The starting design is an 89-residue helical minibinder that lays its second and third helices against a putative acyl carrier protein homolog from Mycoplasmatota. All the structures and effects described here come from a computational model and, however plausible, have not been verified by experiment.

Target sequence: MNVRDVILKELRKFSNKEISDDSNIKDLNIDSLDLLQLVVTLEKNMQISISDEELLSIKTVKDIINIINKKKN

Starting binder: NEEEEDEEVERIRRLIERLIELLRERRRRLPRRRRLRRRYDKLIELLRQALNGSNDAFLKRHARKVVRFFKMIFGVDEEIDEIIREILA

The two are predicted to dock like this:
């Protein structure tokens, strides 16, 4: 399963709304602790480290995808 | 060295356990329908996941990220802040 599909799978645990790469995290009704939980889950499952600055910069689903792709490469 | 790292991990583990107990006590005192109660539940779960992890490096990074983020976004009282400062030290 590719990175994008993994991220979307995790996001769907927090929101039943339609999700696209351009979706704003706040518009998906995902609060700050839910986002933290998502990030921690991704770090563990993919064995990567996401900095505090990267975490705070996340506004859209695409932001998450881009951060993870940089870590995997 | 490995002995110093193992002692550091164990110190952080004990501090996380202390924090969880404090959060549980405060959660018990909160009215049922408060957003703050749900916030404590989410934080406790995140901290428990750190304790149950099988990798000491992830435990330290995980715990530090969780407490730093919680303090930054929501603010904390002095008793919680003292434990957080010790975890981050």

On the binder's helix 2, Arg39 and Lys42 lie against target Leu33, Lys42 pairs with Asp31 and Asp34, and Leu46 covers Leu36 and Gln37. Helix 3 crosses target Val40, Leu55 and Leu56 and brings positive charges up to Glu43 and Asp52. Each variant is compared with its parent, the best design at that point.

The first variant combines Phe58→Leu, Val66→Thr and Phe69→Ile on helix 3. Phe58 rests on target Gln47, Val66 grazes Leu36 and Val40, and Phe69 covers Ser32, Leu36 and Leu55. The variant is predicted to be the stronger binder and becomes the parent. Leu58 just reaches target Lys44, Thr66 settles on Leu36, and Ile69 meets Leu36, Asp52 and Leu56. Binder Arg61 and His62 gain hydrogen bonds to the target's Ile50 backbone and Glu43, while binder Gln49 loses its bond to Gln37. Smaller side chains may seat the helix better, though no single replacement can be credited.

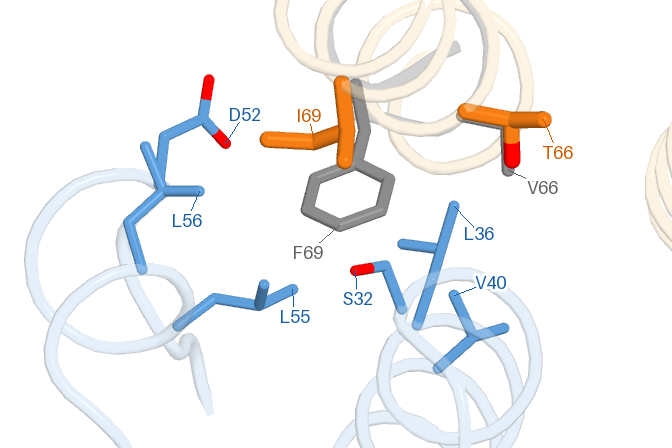
Phe69→Ile and Val66→Thr near target Leu36, Asp52 and Leu56, with old side chains gray, new ones orange and target residues blue. The close-ups each come from a single predicted structure, whose polar contacts are dashed; a bond that most other predictions lack is treated as absent in the text.

Phe70→Ser replaces a helix 3 ring that lies against target Leu33. It greatly weakens predicted binding, and the model cannot place the binder reliably. Serine is probably too small and polar to maintain the hydrophobic packing here.

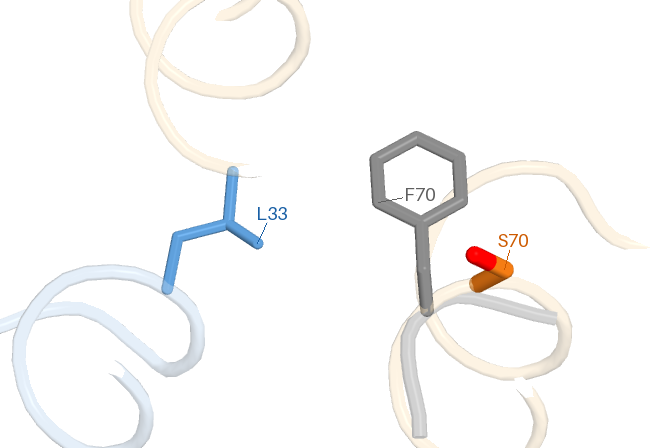
Phe70→Ser beside target Leu33.

Lys65→Asn and Arg68→Glu change two helix 3 residues that form salt bridges with target Asp52; Lys65 also engages Glu43, Leu36 and the Ile50 backbone. The computed outcome is a large loss of binding, with no dependable pose. Removing positive charges and adding a negative one plausibly clashes with this acidic patch.

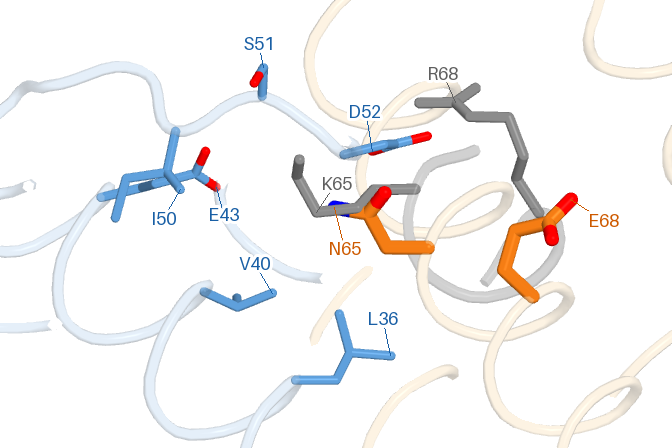
Lys65→Asn and Arg68→Glu laid onto the parent's pose, near target Glu43, Ile50 and Asp52.

Phe74→His alters a loop residue resting on target Leu33. If it were made, binding would probably be severely compromised. Histidine still touches Leu33, so the contacts do not explain the loss; a more polar ring may suit these surroundings poorly.

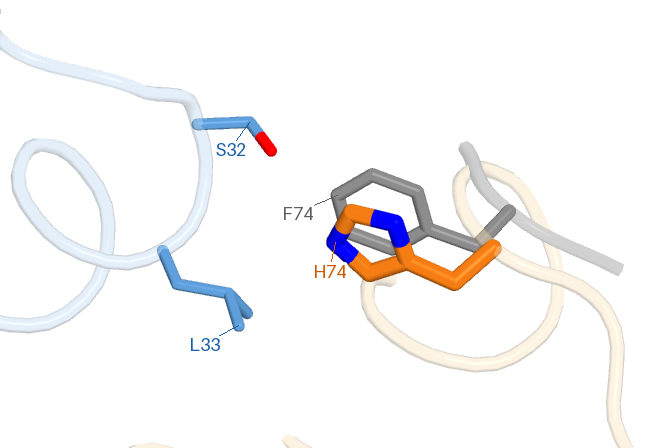
Phe74→His near target Ser32 and Leu33.

Arg61→Ile comes with Phe74→Ile. On helix 3, Arg61 pairs with target Glu43 and hydrogen-bonds to Ser49 and the Ile50 backbone, while Phe74 meets Leu33. Modelled binding worsens sharply, and the docking becomes uncertain. Isoleucine cannot make arginine's polar bonds, although either replacement could be responsible.

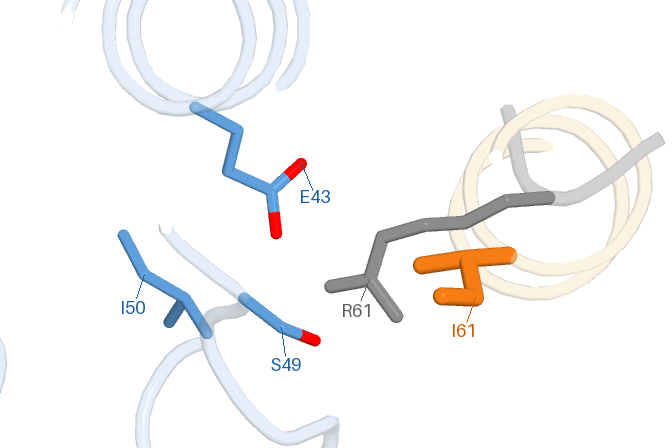
Arg61→Ile near target Glu43, Ser49 and Ile50.

Thr66→Leu enlarges a side chain seated on target Leu36. Predicted affinity decreases steeply relative to the parent, and no clear binding mode emerges. A site that accommodates valine or threonine may lack room for leucine.

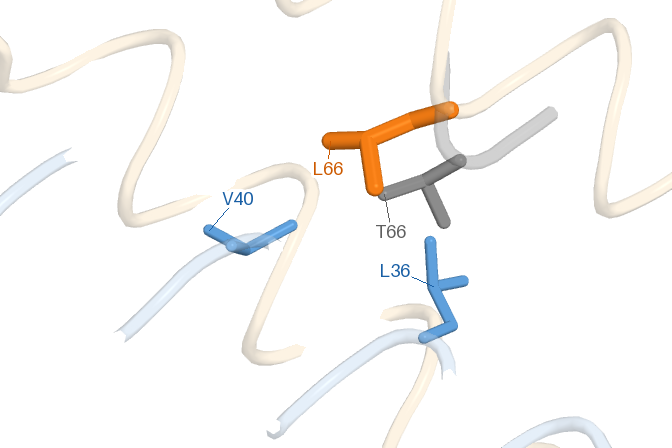
Thr66→Leu near target Leu36 and Val40.

Glu7→Arg, Arg39→Lys and Phe70→Ala are made together. Glu7, on helix 1, has no stable target contact, while the other two touch target Leu33. This variant is predicted to be much the weaker binder. Lys39 keeps its contact, Arg7 and Ala70 make none, and binder Arg61 loses its hydrogen bonds to Ser49 and Ile50. Losing the ring is a likely contributor, as with serine.

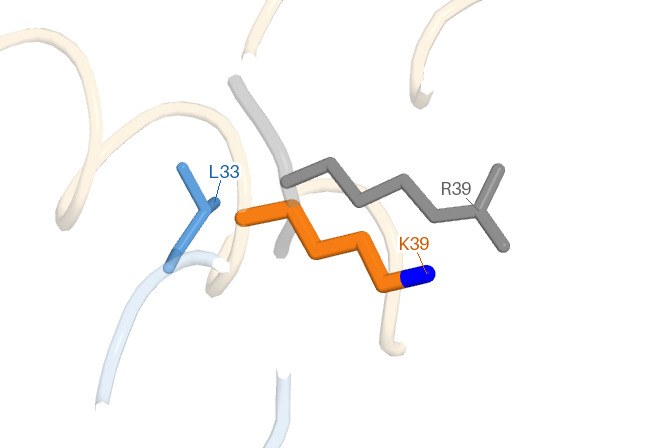
Arg39→Lys beside target Leu33.

Arg39→Lys is next combined with Leu58→Ile and Ile73→Ala. Arg39 lies on target Leu33, Leu58 brushes Lys44, and Ile73, on helix 3, meets Ser32. The set greatly weakens computed binding. All three contacts fade or vanish, as do the bonds from binder Arg61 to Ile50 and His62 to Glu43, suggesting a generally looser fit.

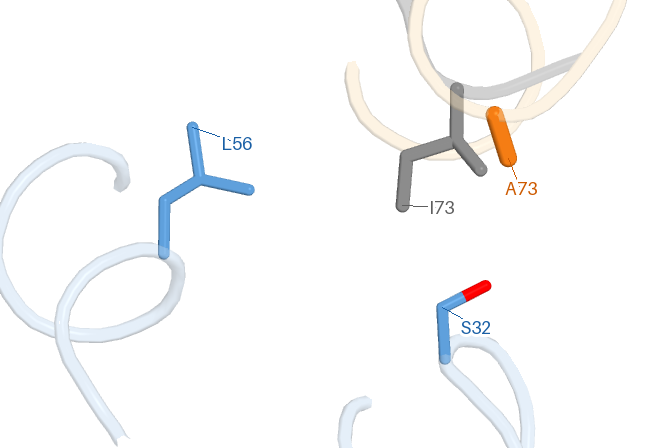
Ile73→Ala near target Ser32 and Leu56.

Ile73→Asn changes only the residue against target Ser32. The predicted outcome is a loss of binding. Asn73 keeps that contact, but binder Arg39 leaves Leu33, Ile69 trades Asp52 for Leu55, and Gln49 regains its bond to Gln37. The position seems to prefer hydrophobic bulk to an amide.

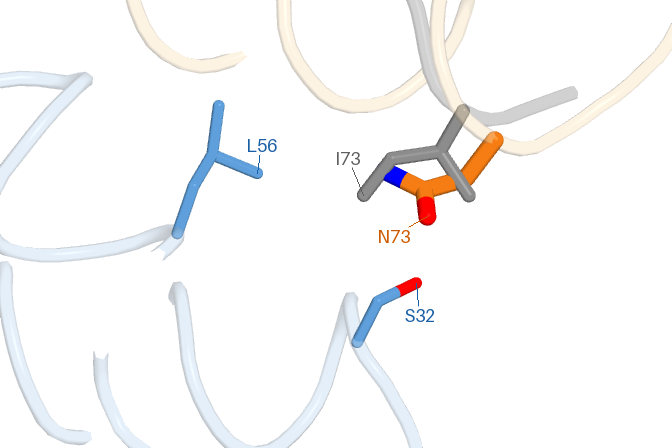
Ile73→Asn near target Ser32 and Leu56.

Glu45→Lys reverses a helix 2 charge that has no persistent target contact. With it, binding is expected to improve, and this variant becomes the parent. Lys45 only skims target Gln37, and binder Arg61 loses its hydrogen bond to Ser49, so contacts hardly explain the gain. Longer-range attraction to the target's acidic residues could.

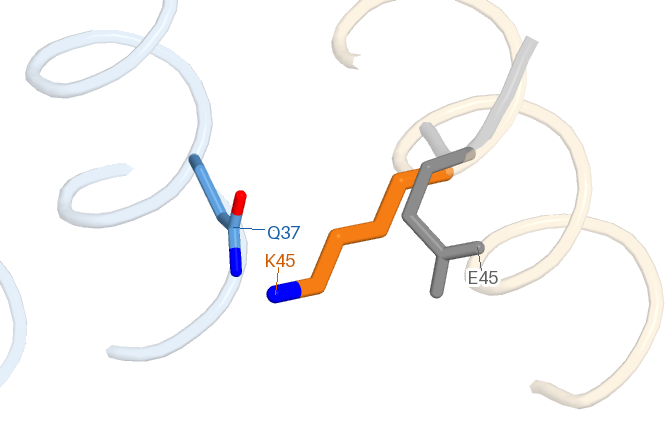
Glu45→Lys beside target Gln37.

Arg39→Lys now appears alone, at the contact with target Leu33. Predicted binding worsens. Lysine still reaches Leu33, but binder Phe70 no longer does. Since the charge is unchanged, arginine's length or flat guanidinium group probably matters.

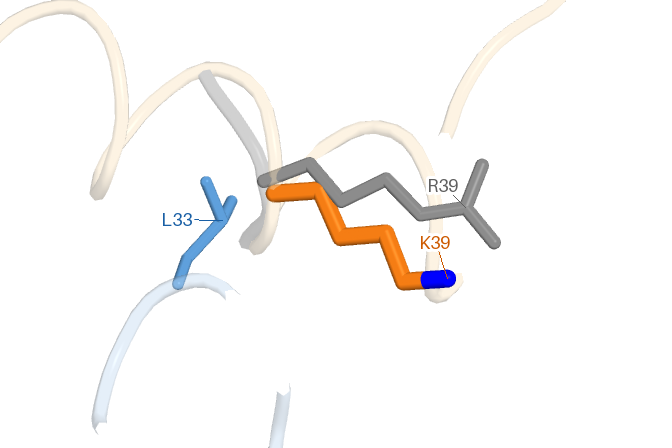
Arg39→Lys next to target Leu33.

Thr66→Val and Arg68→Tyr alter the contact with target Leu36 and a salt bridge to Asp52. Computed affinity falls far below the parent's, with no trustworthy pose. The starting design docks with Val66, so the lost charge is the likelier cause, though it is not isolated.

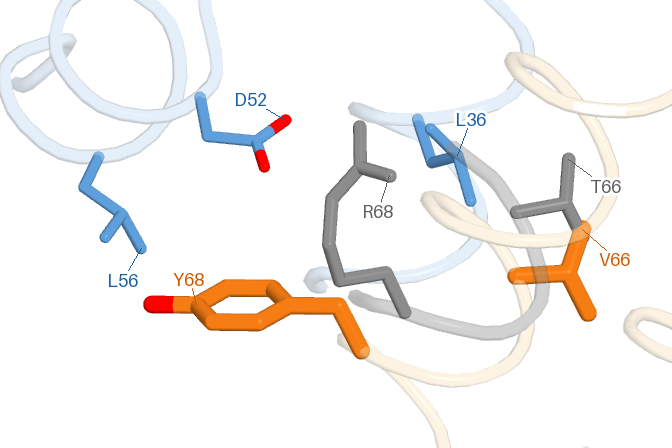
Arg68→Tyr and Thr66→Val near target Leu36, Asp52 and Leu56.

Ser54→Trp replaces a loop residue that lightly touches target Lys44. The variant is modelled as a far weaker binder, and its placement is unresolved. The bulky indole may crowd the target or distort the loop.

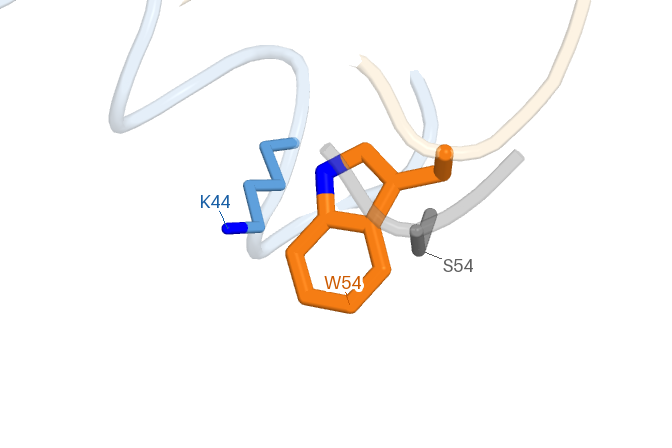
Ser54→Trp beside target Lys44.

Ala57→Glu and His62→Gln both fall on helix 3, where Ala57 makes no lasting contact and His62 meets target Val40 and bonds to Glu43. The pair has essentially no effect on predicted binding, and the parent stays. Gln62 keeps Val40 without the hydrogen bond, which suggests that bond is dispensable.

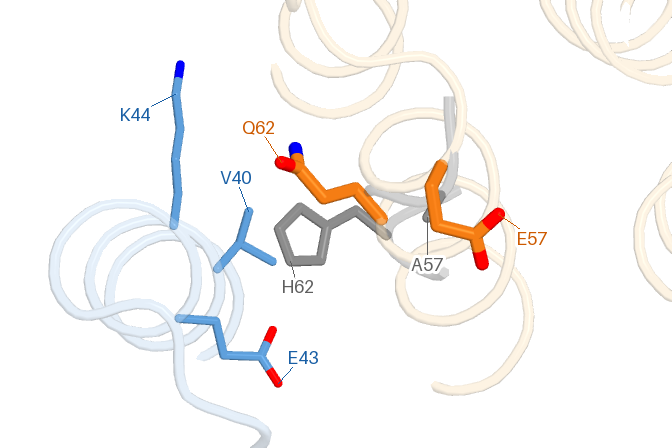
His62→Gln and Ala57→Glu with target Val40, Glu43 and Lys44.

His62→Leu puts a purely nonpolar side chain at the same contact with target Val40 and Glu43. The outcome is a large predicted loss of binding, without a settled pose. Given the glutamine result, the site probably needs polarity beside Glu43, or fits leucine's shape badly.

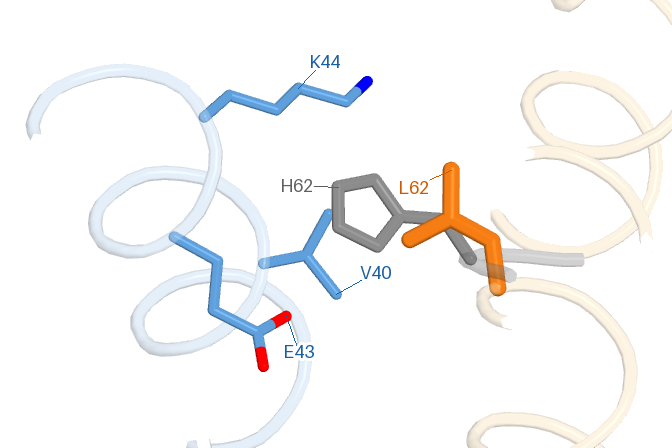
His62→Leu near target Val40, Glu43 and Lys44.

Lys45→Gln and Phe70→Asn change residues that graze target Gln37 and rest on Leu33, respectively. Were both made, the model expects binding to be badly compromised. It finds no convincing complex, consistent with a need for the ring at 70, though the lost charge may contribute.

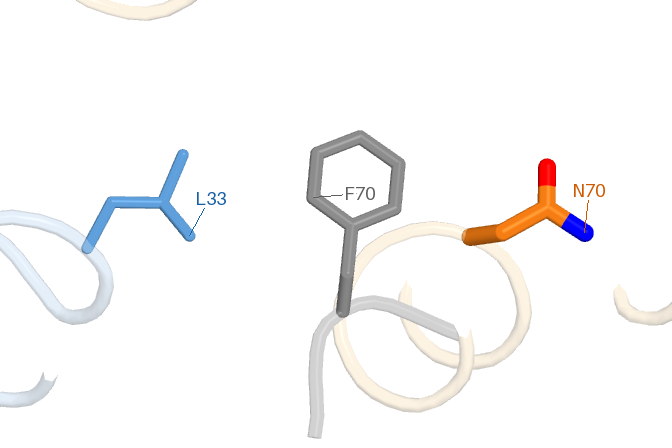
Phe70→Asn laid onto the parent's pose, beside target Leu33.

Leu43→Val, Ala50→Val and Ile73→Val come together. The first two sit on helix 2 without stable target contacts, and Ile73 meets target Ser32. Computed binding worsens greatly. Val43 reaches target Leu33 as binder Phe70 leaves it, Val50 stays out of contact, and Val73 scarcely reaches Ser32. Shortening residue 73 or crowding the binder's fold at 50 could be the cause.

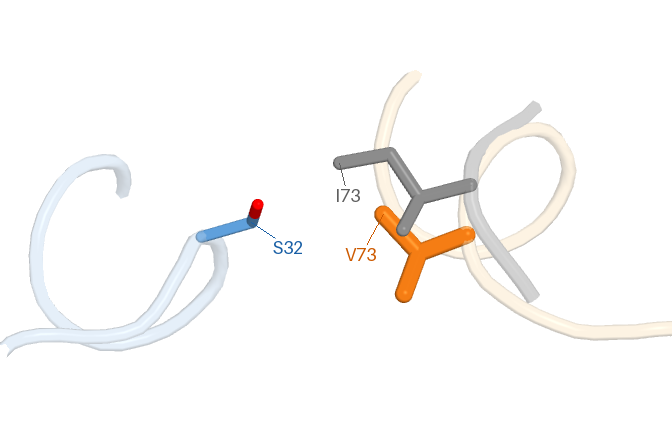
Ile73→Val beside target Ser32.

Arg39→Tyr and Lys45→Gly replace helix 2 residues that lie on target Leu33 and skim Gln37. Predicted affinity decreases sharply against the parent, leaving no reliable pose. Both remove positive charge, and glycine may also destabilize the helix.

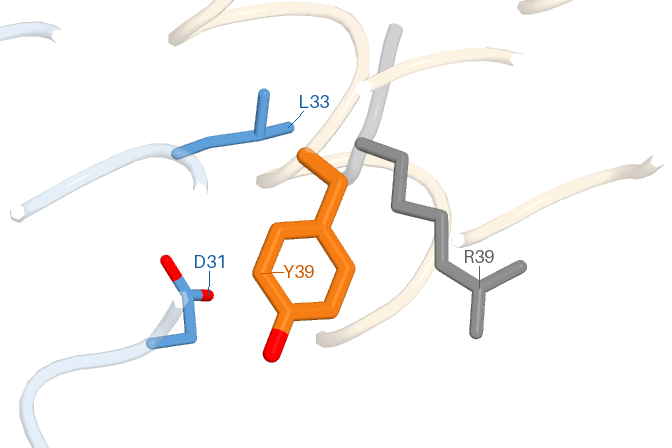
Arg39→Tyr laid onto the parent's pose, near target Asp31 and Leu33.

Leu43→Val is paired with Phe74→Met; of the old residues, only Phe74 steadily touches the target, at Leu33. The variant is predicted to be the stronger binder and is kept. Binder Val43 and Ile73 now meet Leu33, while Met74 and Phe70 do not. Binder Lys65 loses its salt bridge to Glu43, and Ile69 leaves Asp52. Repacking around Leu33 may explain the gain, though neither replacement is isolated. Val43 is evidently tolerated in this company.

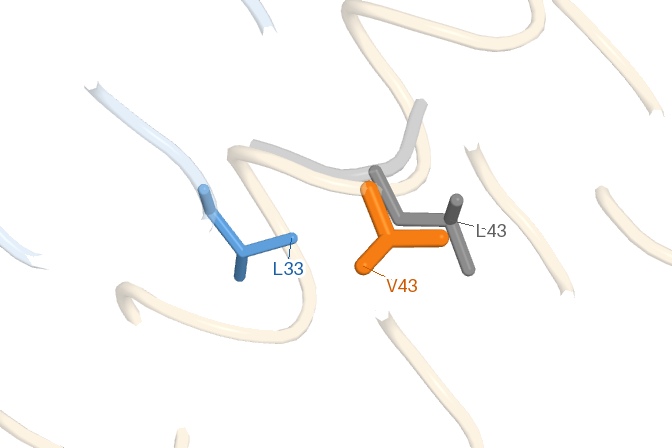
Leu43→Val beside target Leu33.

This is the best design overall, carrying Leu43→Val, Glu45→Lys, Phe58→Leu, Val66→Thr, Phe69→Ile and Phe74→Met. Its interface is confidently modelled, and its predicted binding is far better than that of the start.

Final binder: NEEEEDEEVERIRRLIERLIELLRERRRRLPRRRRLRRRYDKVIKLLRQALNGSNDALLKRHARKTVRIFKMIMGVDEEIDEIIREILA

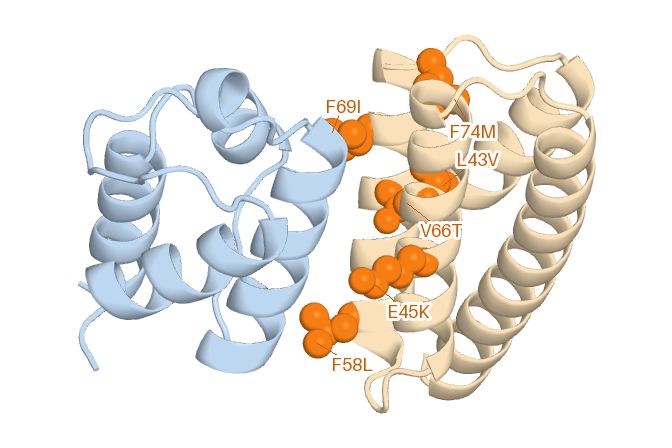
The final complex, with the target pale blue, the binder pale orange and side chains that differ from the start as orange spheres.

Against this target, the predictions favor a hydrophobic center bordered by positive charge. Binder Arg39, Val43 and Ile73 surround target Leu33; binder Leu46, Thr66 and Ile69 cover Leu36; and binder Ile69 and Met72 meet Leu56. Around them, binder Lys42 pairs with Asp31 and Asp34, Arg61 with Glu43, and Lys65 and Arg68 with Asp52, while Gln49 hydrogen-bonds to Gln37.

They also favor arginine over lysine at binder position 39, lysine over glutamate at 45, a polar residue at 62, a compact one at 66 and a nonpolar one at 74. Phe70 is worth keeping even without a final target contact, perhaps because it supports the fold. The changes to avoid are stripping positive charge from the interface, adding bulk at 54 or 66, and putting small or polar side chains at 70 or 73.